Engineer: An aspartate sits on a target helix, right beside a patch of valine, leucine and alanine. What protein is this, and what binder faces it?

Analyst: The target is a DUF1499 domain-containing protein from Alphaproteobacteria, and the binder is a nanobody. Every structure and verdict here comes from computation, with no affinity measured.

Engineer: Here is the target sequence: MDFKTFKLTRKPNQFLIAPEGHCQNATPHAAPKTYSVDAQKLEDTFADVALAEPRVTRKQADDGQREFVQRSALMRFPDTITFEAMDLGDGSSTFAIYSRSKVGHSDLGVNRKRIESWLKKLDAALT

The starting nanobody is: QVQLQESGGGLVQAGGSLRLSCAASGNISSINAMGWYRQAPGKEREFVAAIFSNGYTNYADSVKGRFTISRDNAKNTVYLQMNSLKPEDTAVYYCASGGRRYWGQGTQVTVSS

The predicted pose of the binder on its target:
């Protein structure tokens, strides 16, 4: 996906974290942390966190991105998660992440809770 | 570049145990987790277990309580202790790391009924 140009929908079934200026046509819901690892290690560690979660599968993604689908336990509804790591030029890195539901109007906060949970695990895996 | 080498597969009767090993070599500082995946004939490769360098672990629901992943940091080796084996555990078991950029060759586990 193209973080620079995409637009958020008006549905409350999505959550976006991105650095200032990374999204030109969408306002992120939160800002990302920075990490004392390069972008490749950040990306790989995030993928290991995501793929260890229940009902998560890898999806084909654009260059420099990792993309995953998590299906709900009962109804198998798919949510898509796109992660993009980027180098900051000093050996550190940051990220953009977008989690959204394919179906329905509201996700009852599921996409936000997923991102918060997975990022806590990412932090724990990198400390 | 990271290389992963599995060992410890074999034939075992249902209810038995096996211990798999995965030795990592090369640029080990570039990876933060090692894990096990398995592929039965005619099925997609599925997650089994993972361990992170800080000791955090995760398991597939189908193996919780029966399989244990552990790490020997001095040897850069990860172990999968498989207890109470069932015929449905029959698969090729693969070690993977670096967000699944690196894979071992696979080791066959066959559980007879």
């Amino acid at each position: 996906m193209d973080f620079k140009t995409f637009k958020l929908t008006r549905k409350p079934n999505q959550f976006l974290i991105a650095p200032e200026g990374h999204c030109q046509n969408a306002t992120p819901h939160a800002a990302p942390k920075t990490y004392s690892v390069d972008a490749q290690k950040l990306e790989d560690t995030f993928a290991d966190v995501a793929l260890a979660e229940p009902r998560v599968t890898r999806k084909q993604a654009d260059d420099g991105q990792r993309e995953f689908v998590q299906r709900s336990a009962l109804m198998r509804f798919p949510d898509t998660i796109t992660f993009e790591a980027m180098d900051l030029g000093d050996g550190s890195s940051t990220f953009a992440i977008y989690s959204r539901s394919k179906v329905g109007h509201s996700d009852l906060g599921v996409n936000r809770k997923r991102i918060e949970s997975w990022l806590k695990k990412l932090d724990a895996a990198l400390t | 570049q990271v290389q992963l080498q599995e060992s410890g597969g074999g034939l075992v009767q249902a209810g038995g145990s096996l211990r798999l090993s995965c030795a990592a070599s090369g640029n080990i500082s570039s990876i933060n987790a090692m894990g096990w995946y398995r592929q039965a004939p005619g099925k997609e490769r599925e997650f089994v277990a993972a361990i992170f360098s800080n000791g955090y672990t995760n398991y597939a629901d189908s193996v919780k309580g029966r399989f244990t992943i552990s790490r020997d940091n001095a040897k850069n080796t990860v172990y999968l202790q498989m207890n109470s084996l069932k015929p449905e555990d029959t698969a090729v078991y693969y070690c993977a790391s670096g967000g699944r950029r690196y894979w071992g060759q696979g080791t066959q586990v066959t559980v007879s009924s």

Numbering runs sequentially along each chain, with no antibody scheme. How do they meet?

Analyst: That aspartate is the target's D48, touched by the nanobody's A33, F52 and G99. CDR2 extends to the target helix bearing K121, A124 and A125, while R101 in CDR3 pairs with the target's D44. Each step is compared with the parent, the best design so far.

Engineer: What does N54H do, in CDR2?

Analyst: It is predicted to weaken binding. N54 hydrogen-bonds to the backbone of the target's A124, and with histidine there the nanobody has no reliable placement. Losing that bond may matter in this parent.

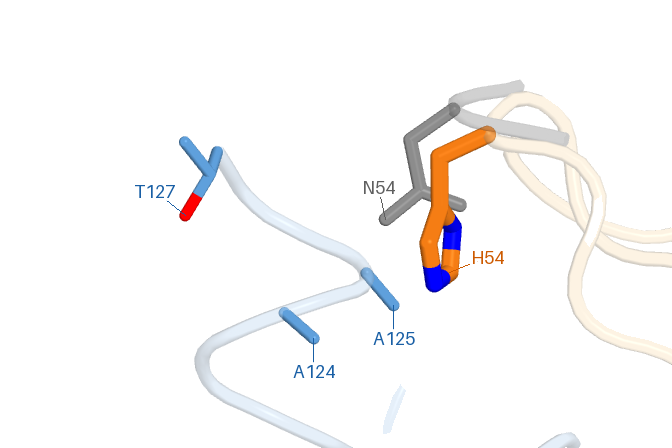
N54H beside the target's A124, A125 and T127, with the old side chain gray, the new one orange and target residues blue. Dashes in these pictures mark polar contacts in a single prediction; only those that persist from model to model count as bonds in the text.

Engineer: And M34I/N54H/N58A, across CDR1 and CDR2?

Analyst: That is expected to be a much stronger binder, and it becomes the parent. H54 now rests against the target's A124 and A125. Position 34 makes no steady contact either way, and A58 only grazes the target's A52, giving up the asparagine's hydrogen bond. N32 and F52 also let go of the target's A125. These contacts don't explain the gain, and no single mutation can claim it, though histidine evidently fares differently in this company.

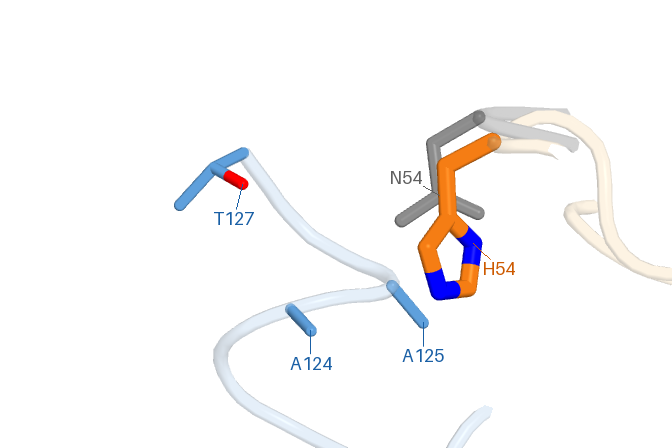
N54H, from the combined mutant, with the target's A124, A125 and T127.

Engineer: How does R101Y fare, in CDR3?

Analyst: It comes out far behind in the prediction. R101 forms salt bridges with the target's E43 and D44 and hydrogen-bonds to Q40. Tyrosine leaves the binding mode uncertain, probably because a neutral ring cannot complement those acids.

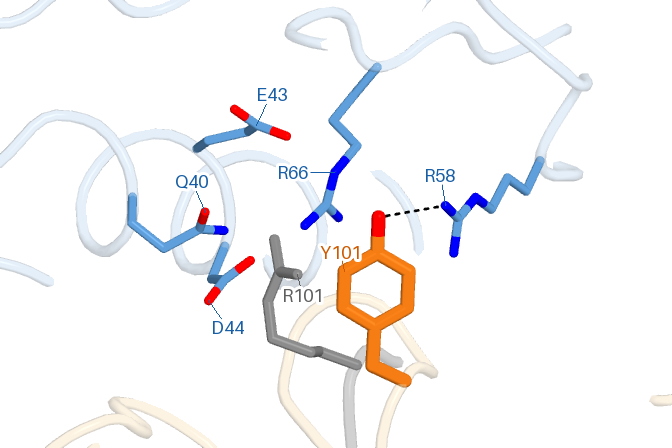
R101Y with the target's Q40, E43, D44, R58 and R66.

Engineer: What about G99S, in the same loop?

Analyst: The predicted effect is strongly negative. The backbone of G99 hydrogen-bonds to the target's D44, D48 and R66, and the serine variant finds no dependable fit. Glycine may permit a close approach or a bend that side chains obstruct.

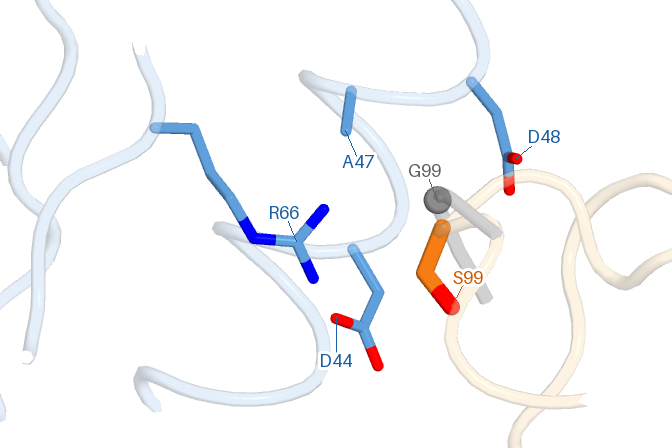
G99S laid onto the parent's pose, near the target's D44, A47, D48 and R66.

Engineer: What happens with N32D/R100L/R101E?

Analyst: Together they are predicted to be very harmful. In the parent, N32 hydrogen-bonds to the target's T45, R100 lies against L51, and R101 holds the acidic pair. The variant has no convincing docking. Adding negative charge opposite an acidic helix is a plausible cause, but the mutations can't be separated.

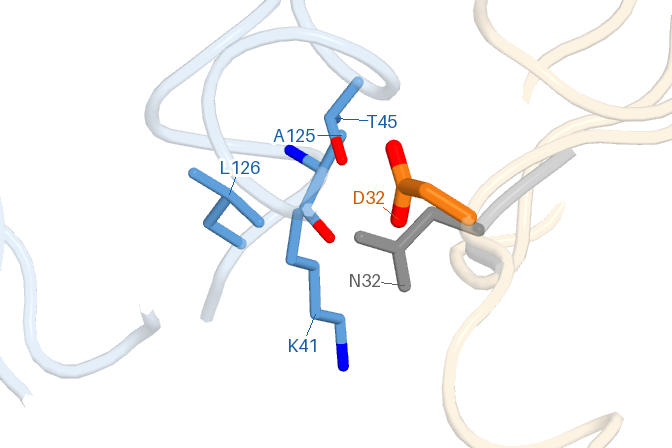
N32D laid onto the parent's pose, near the target's K41, T45, A125 and L126.

Engineer: What does H54F give, back in CDR2?

Analyst: It is expected to be a weaker binder. Phenylalanine keeps histidine's contacts with the target's A124 and A125 and adds K121, which the nanobody's Y56 also engages. The contacts don't account for the loss, so a larger footprint is no guarantee.

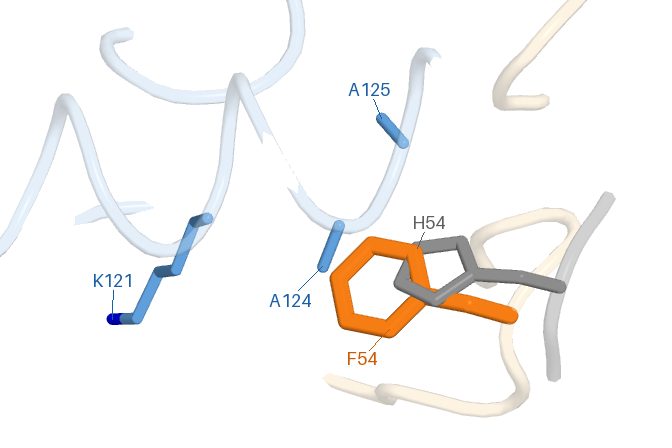
H54F with the target's K121, A124 and A125.

Engineer: How about S30L, in CDR1?

Analyst: It comes out ahead in the prediction and is carried forward. Leucine, like serine, hardly reaches the target's K41. The gains are in CDR3, where the G98 backbone bonds to the target's R66 and R101 settles against D44. Any benefit therefore seems indirect.

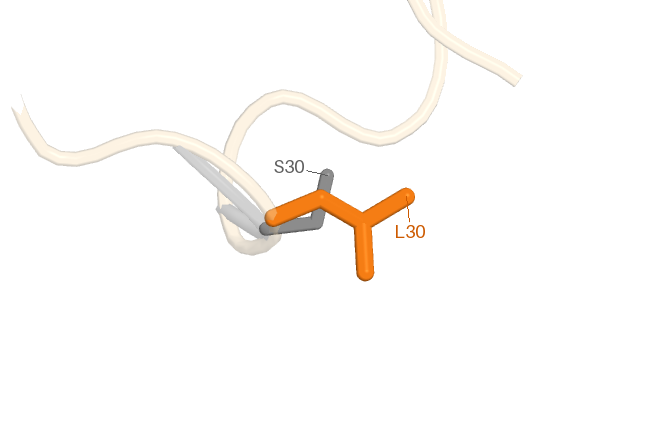
S30L, with no target residue near enough to draw.

Engineer: And R100F, in CDR3?

Analyst: That is predicted to strengthen binding, and it joins the parent. R100 touches the target's L51 but puts a positive charge near its R58. Phenylalanine lies against both, plausibly replacing repulsion with nonpolar contact. The nanobody's Y37 also meets L51, and G98 bonds to D48. In exchange, G99 loses its bond to D44, F52 leaves the target's A52, and the framework's R45 approaches the like-charged R58.

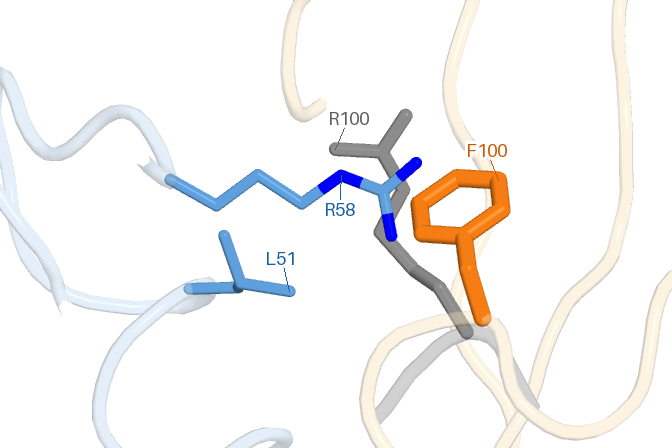
R100F with the target's L51 and R58.

Engineer: What does R101N do next door?

Analyst: It is predicted to weaken binding sharply. Arginine's salt bridges to the target's E43 and D44 are no longer possible, and no trustworthy complex emerges. Short, polar asparagine and bulky tyrosine both lack the charge, which suggests that charge is what counts.

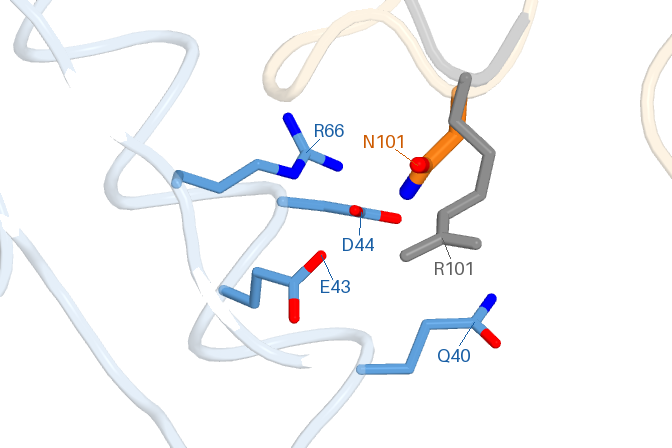
R101N laid onto the parent's pose, near the target's Q40, E43, D44 and R66.

Engineer: What about A33H/F52L/F100Q, one in each loop?

Analyst: This variant falls far behind in the prediction. In the parent, A33 touches the target's D48, F52 covers D48 and V49, and F100 covers L51 and R58. With all of them changed, the placement is unresolved. Crowding and lost aromatic surface could both contribute.

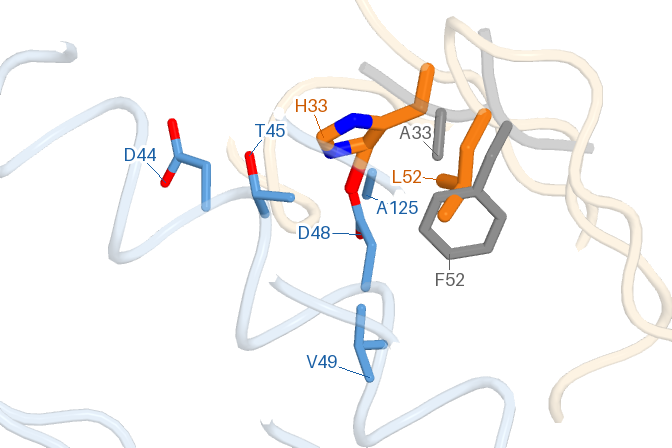
F52L and A33H with the target's D44, T45, D48, V49 and A125.

Engineer: And F52P on its own?

Analyst: The predicted effect is heavily negative. The ring that covers the target's D48 and V49 is gone, and no clear binding mode remains. Proline has little reach and may also distort CDR2.

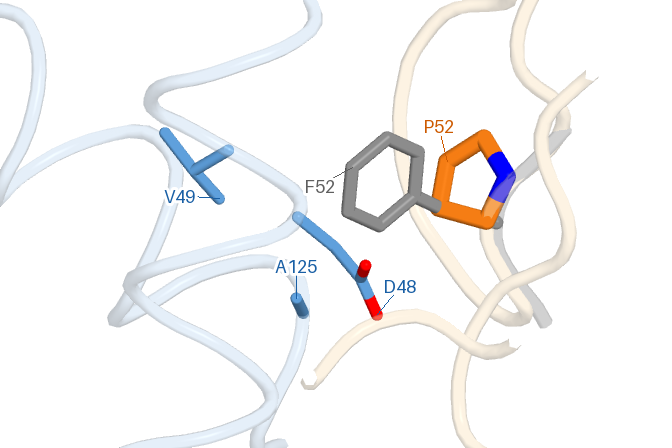
F52P laid onto the parent's pose, near the target's D48, V49 and A125.

Engineer: How does G98R fare, in CDR3?

Analyst: It is expected to be a far weaker binder. G98 bonds through its backbone to the target's D48 and R66, and the arginine variant cannot be placed with confidence. Despite the nearby acids, there is probably no room for a long side chain.

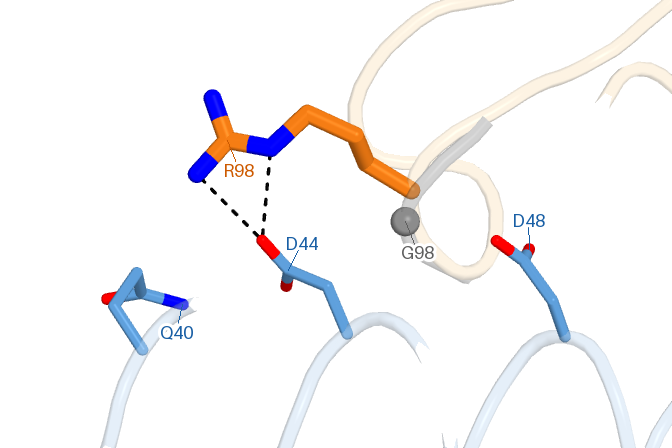
G98R with the target's Q40, D44 and D48.

Engineer: What about A50M, at the start of CDR2?

Analyst: It is predicted to be harmless but no improvement, so the parent stays. Alanine just brushes the target's A52, whereas methionine contacts both A52 and D48, and the nanobody's F52 regains A125. There seems to be space here, with little reward for filling it.

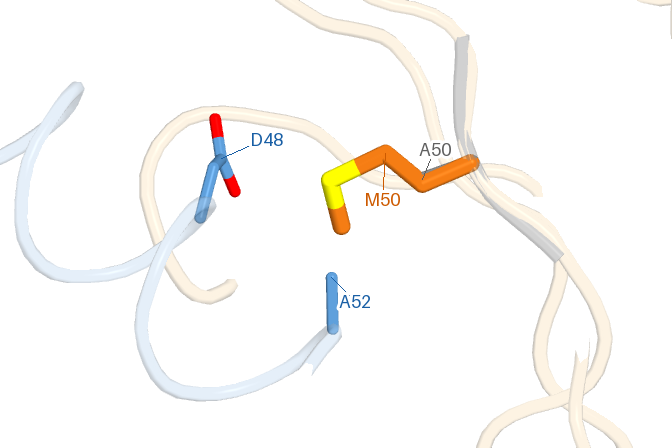
A50M with the target's D48 and A52.

Engineer: What does the reversion H54N do?

Analyst: It comes out about level in the prediction, and histidine is retained. Asparagine trades contact with the target's A124 and A125 for its original bond to the A124 backbone. Either serves in this parent, which suggests histidine is not the source of the earlier gain.

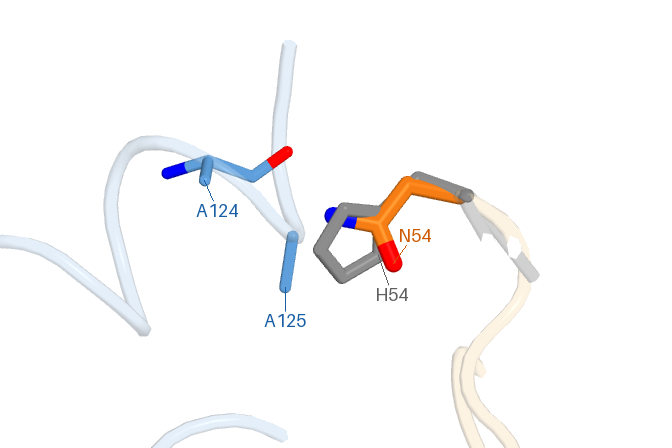
H54N with the target's A124 and A125.

Engineer: And H54F/G99N/R101N?

Analyst: The combination is predicted to be severely harmful. It alters the contact with the target's A124 and A125, replaces the glycine bonded to D48, R58 and R66, and removes the salt bridges. No firm docking results. R101N does comparable predicted damage alone, so this says little about the others.

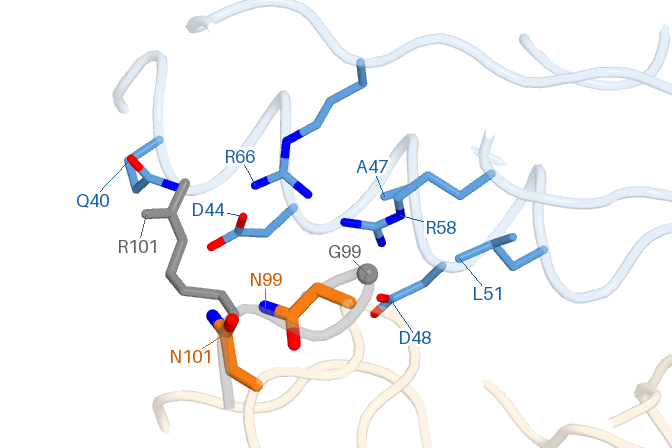
G99N and R101N with the target's Q40, D44, A47, D48, L51, R58 and R66.

Engineer: What happens with F52M?

Analyst: Binding is predicted to weaken. Methionine still reaches the target's V49 but loses D48, while the nanobody's S53 gains a bond to the target's A125 backbone. A flexible nonpolar chain apparently does only part of the ring's job.

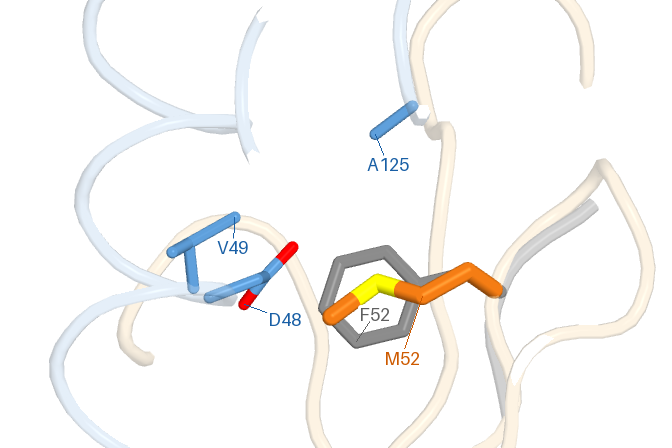
F52M with the target's D48, V49 and A125.

Engineer: And F52H?

Analyst: It lands far behind in the prediction. With histidine replacing the phenylalanine over the target's D48 and V49, the complex is poorly defined. A smaller, polar ring probably suits valine badly. Taken with proline and methionine, this suggests the position needs both breadth and nonpolar character.

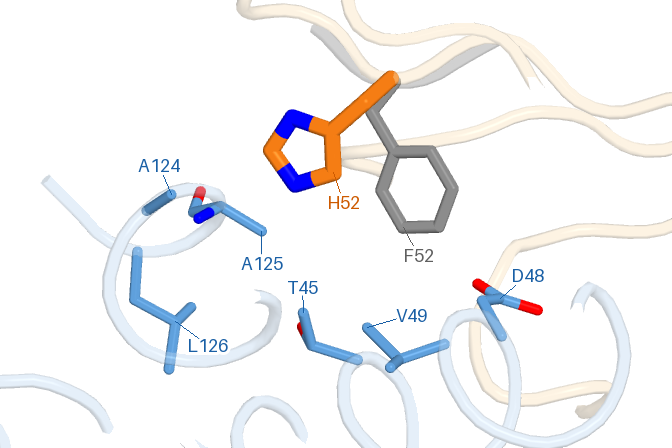
F52H laid onto the parent's pose, near the target's T45, D48, V49, A124, A125 and L126.

Engineer: What does A33R do, in CDR1?

Analyst: Its predicted effect is strongly negative. Alanine sits directly against the target's D48, and arginine yields no credible arrangement. A salt bridge looks possible on paper, but the gap is probably too tight.

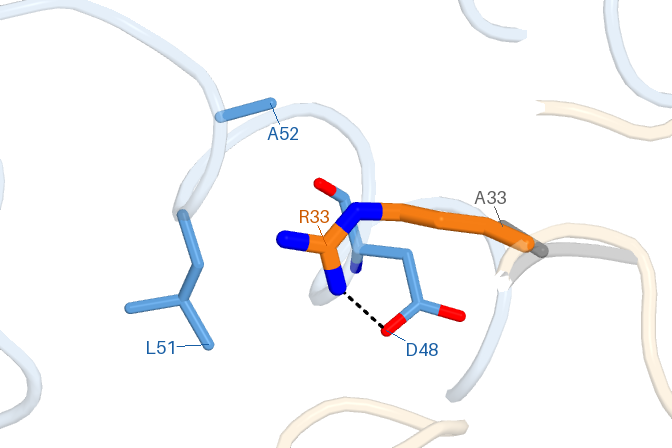
A33R with the target's D48, L51 and A52.

Engineer: How about Y56F/G98L/R101G?

Analyst: That is expected to be a much weaker binder. In the parent, Y56 leans on the target's K121, G98 bonds to D48 and R66, and R101 pairs with E43 and D44. The variant has no assured position. The CDR3 mutations are the likelier causes, given earlier results there, and Y56F remains untested alone.

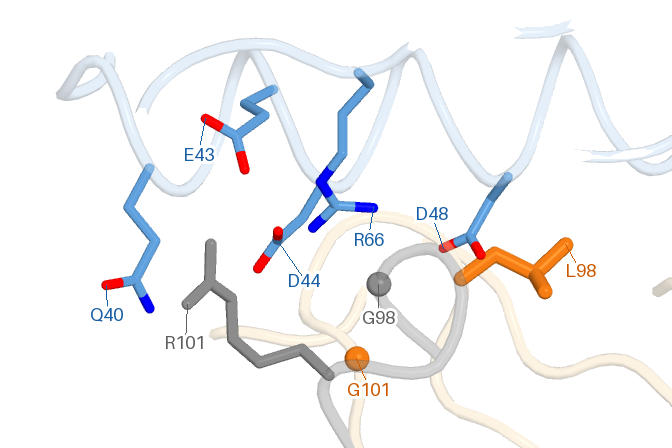
G98L and R101G laid onto the parent's pose, near the target's Q40, E43, D44, D48 and R66.

Engineer: Which design comes out best overall?

Analyst: The one carrying S30L/M34I/N54H/N58A/R100F. It is predicted to bind far more strongly than the start, with a confidently modelled interface.

Its sequence is: QVQLQESGGGLVQAGGSLRLSCAASGNISLINAIGWYRQAPGKEREFVAAIFSHGYTAYADSVKGRFTISRDNAKNTVYLQMNSLKPEDTAVYYCASGGFRYWGQGTQVTVSS

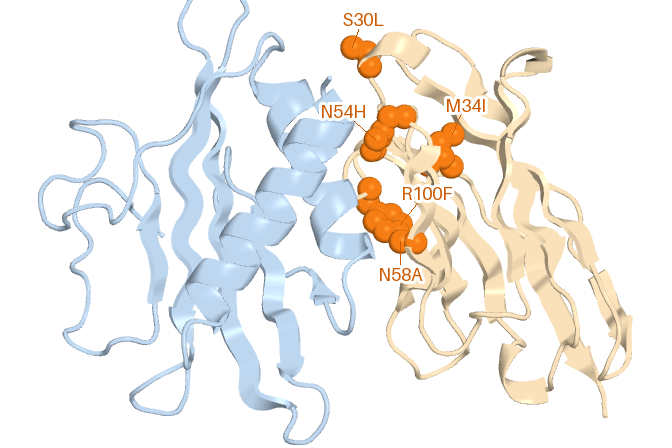
The final complex, with the target pale blue, the nanobody pale orange and side chains that differ from the start as orange spheres.

Engineer: So what does this target want from a binder?

Analyst: The predictions favor a close fit around the target's D48, with nanobody glycines at 98 and 99 offering backbone hydrogen bonds and a small alanine at 33. They favor phenylalanine at 52 over the target's D48 and V49, phenylalanine at 100 against L51 and R58, and arginine at 101 facing E43 and D44. Position 54 accepts histidine or asparagine in the final background, and 50 tolerates methionine. They disfavor larger residues at 33, 98 or 99, phenylalanine at 54, giving up the nonpolar ring at 52, and removing the positive charge at 101.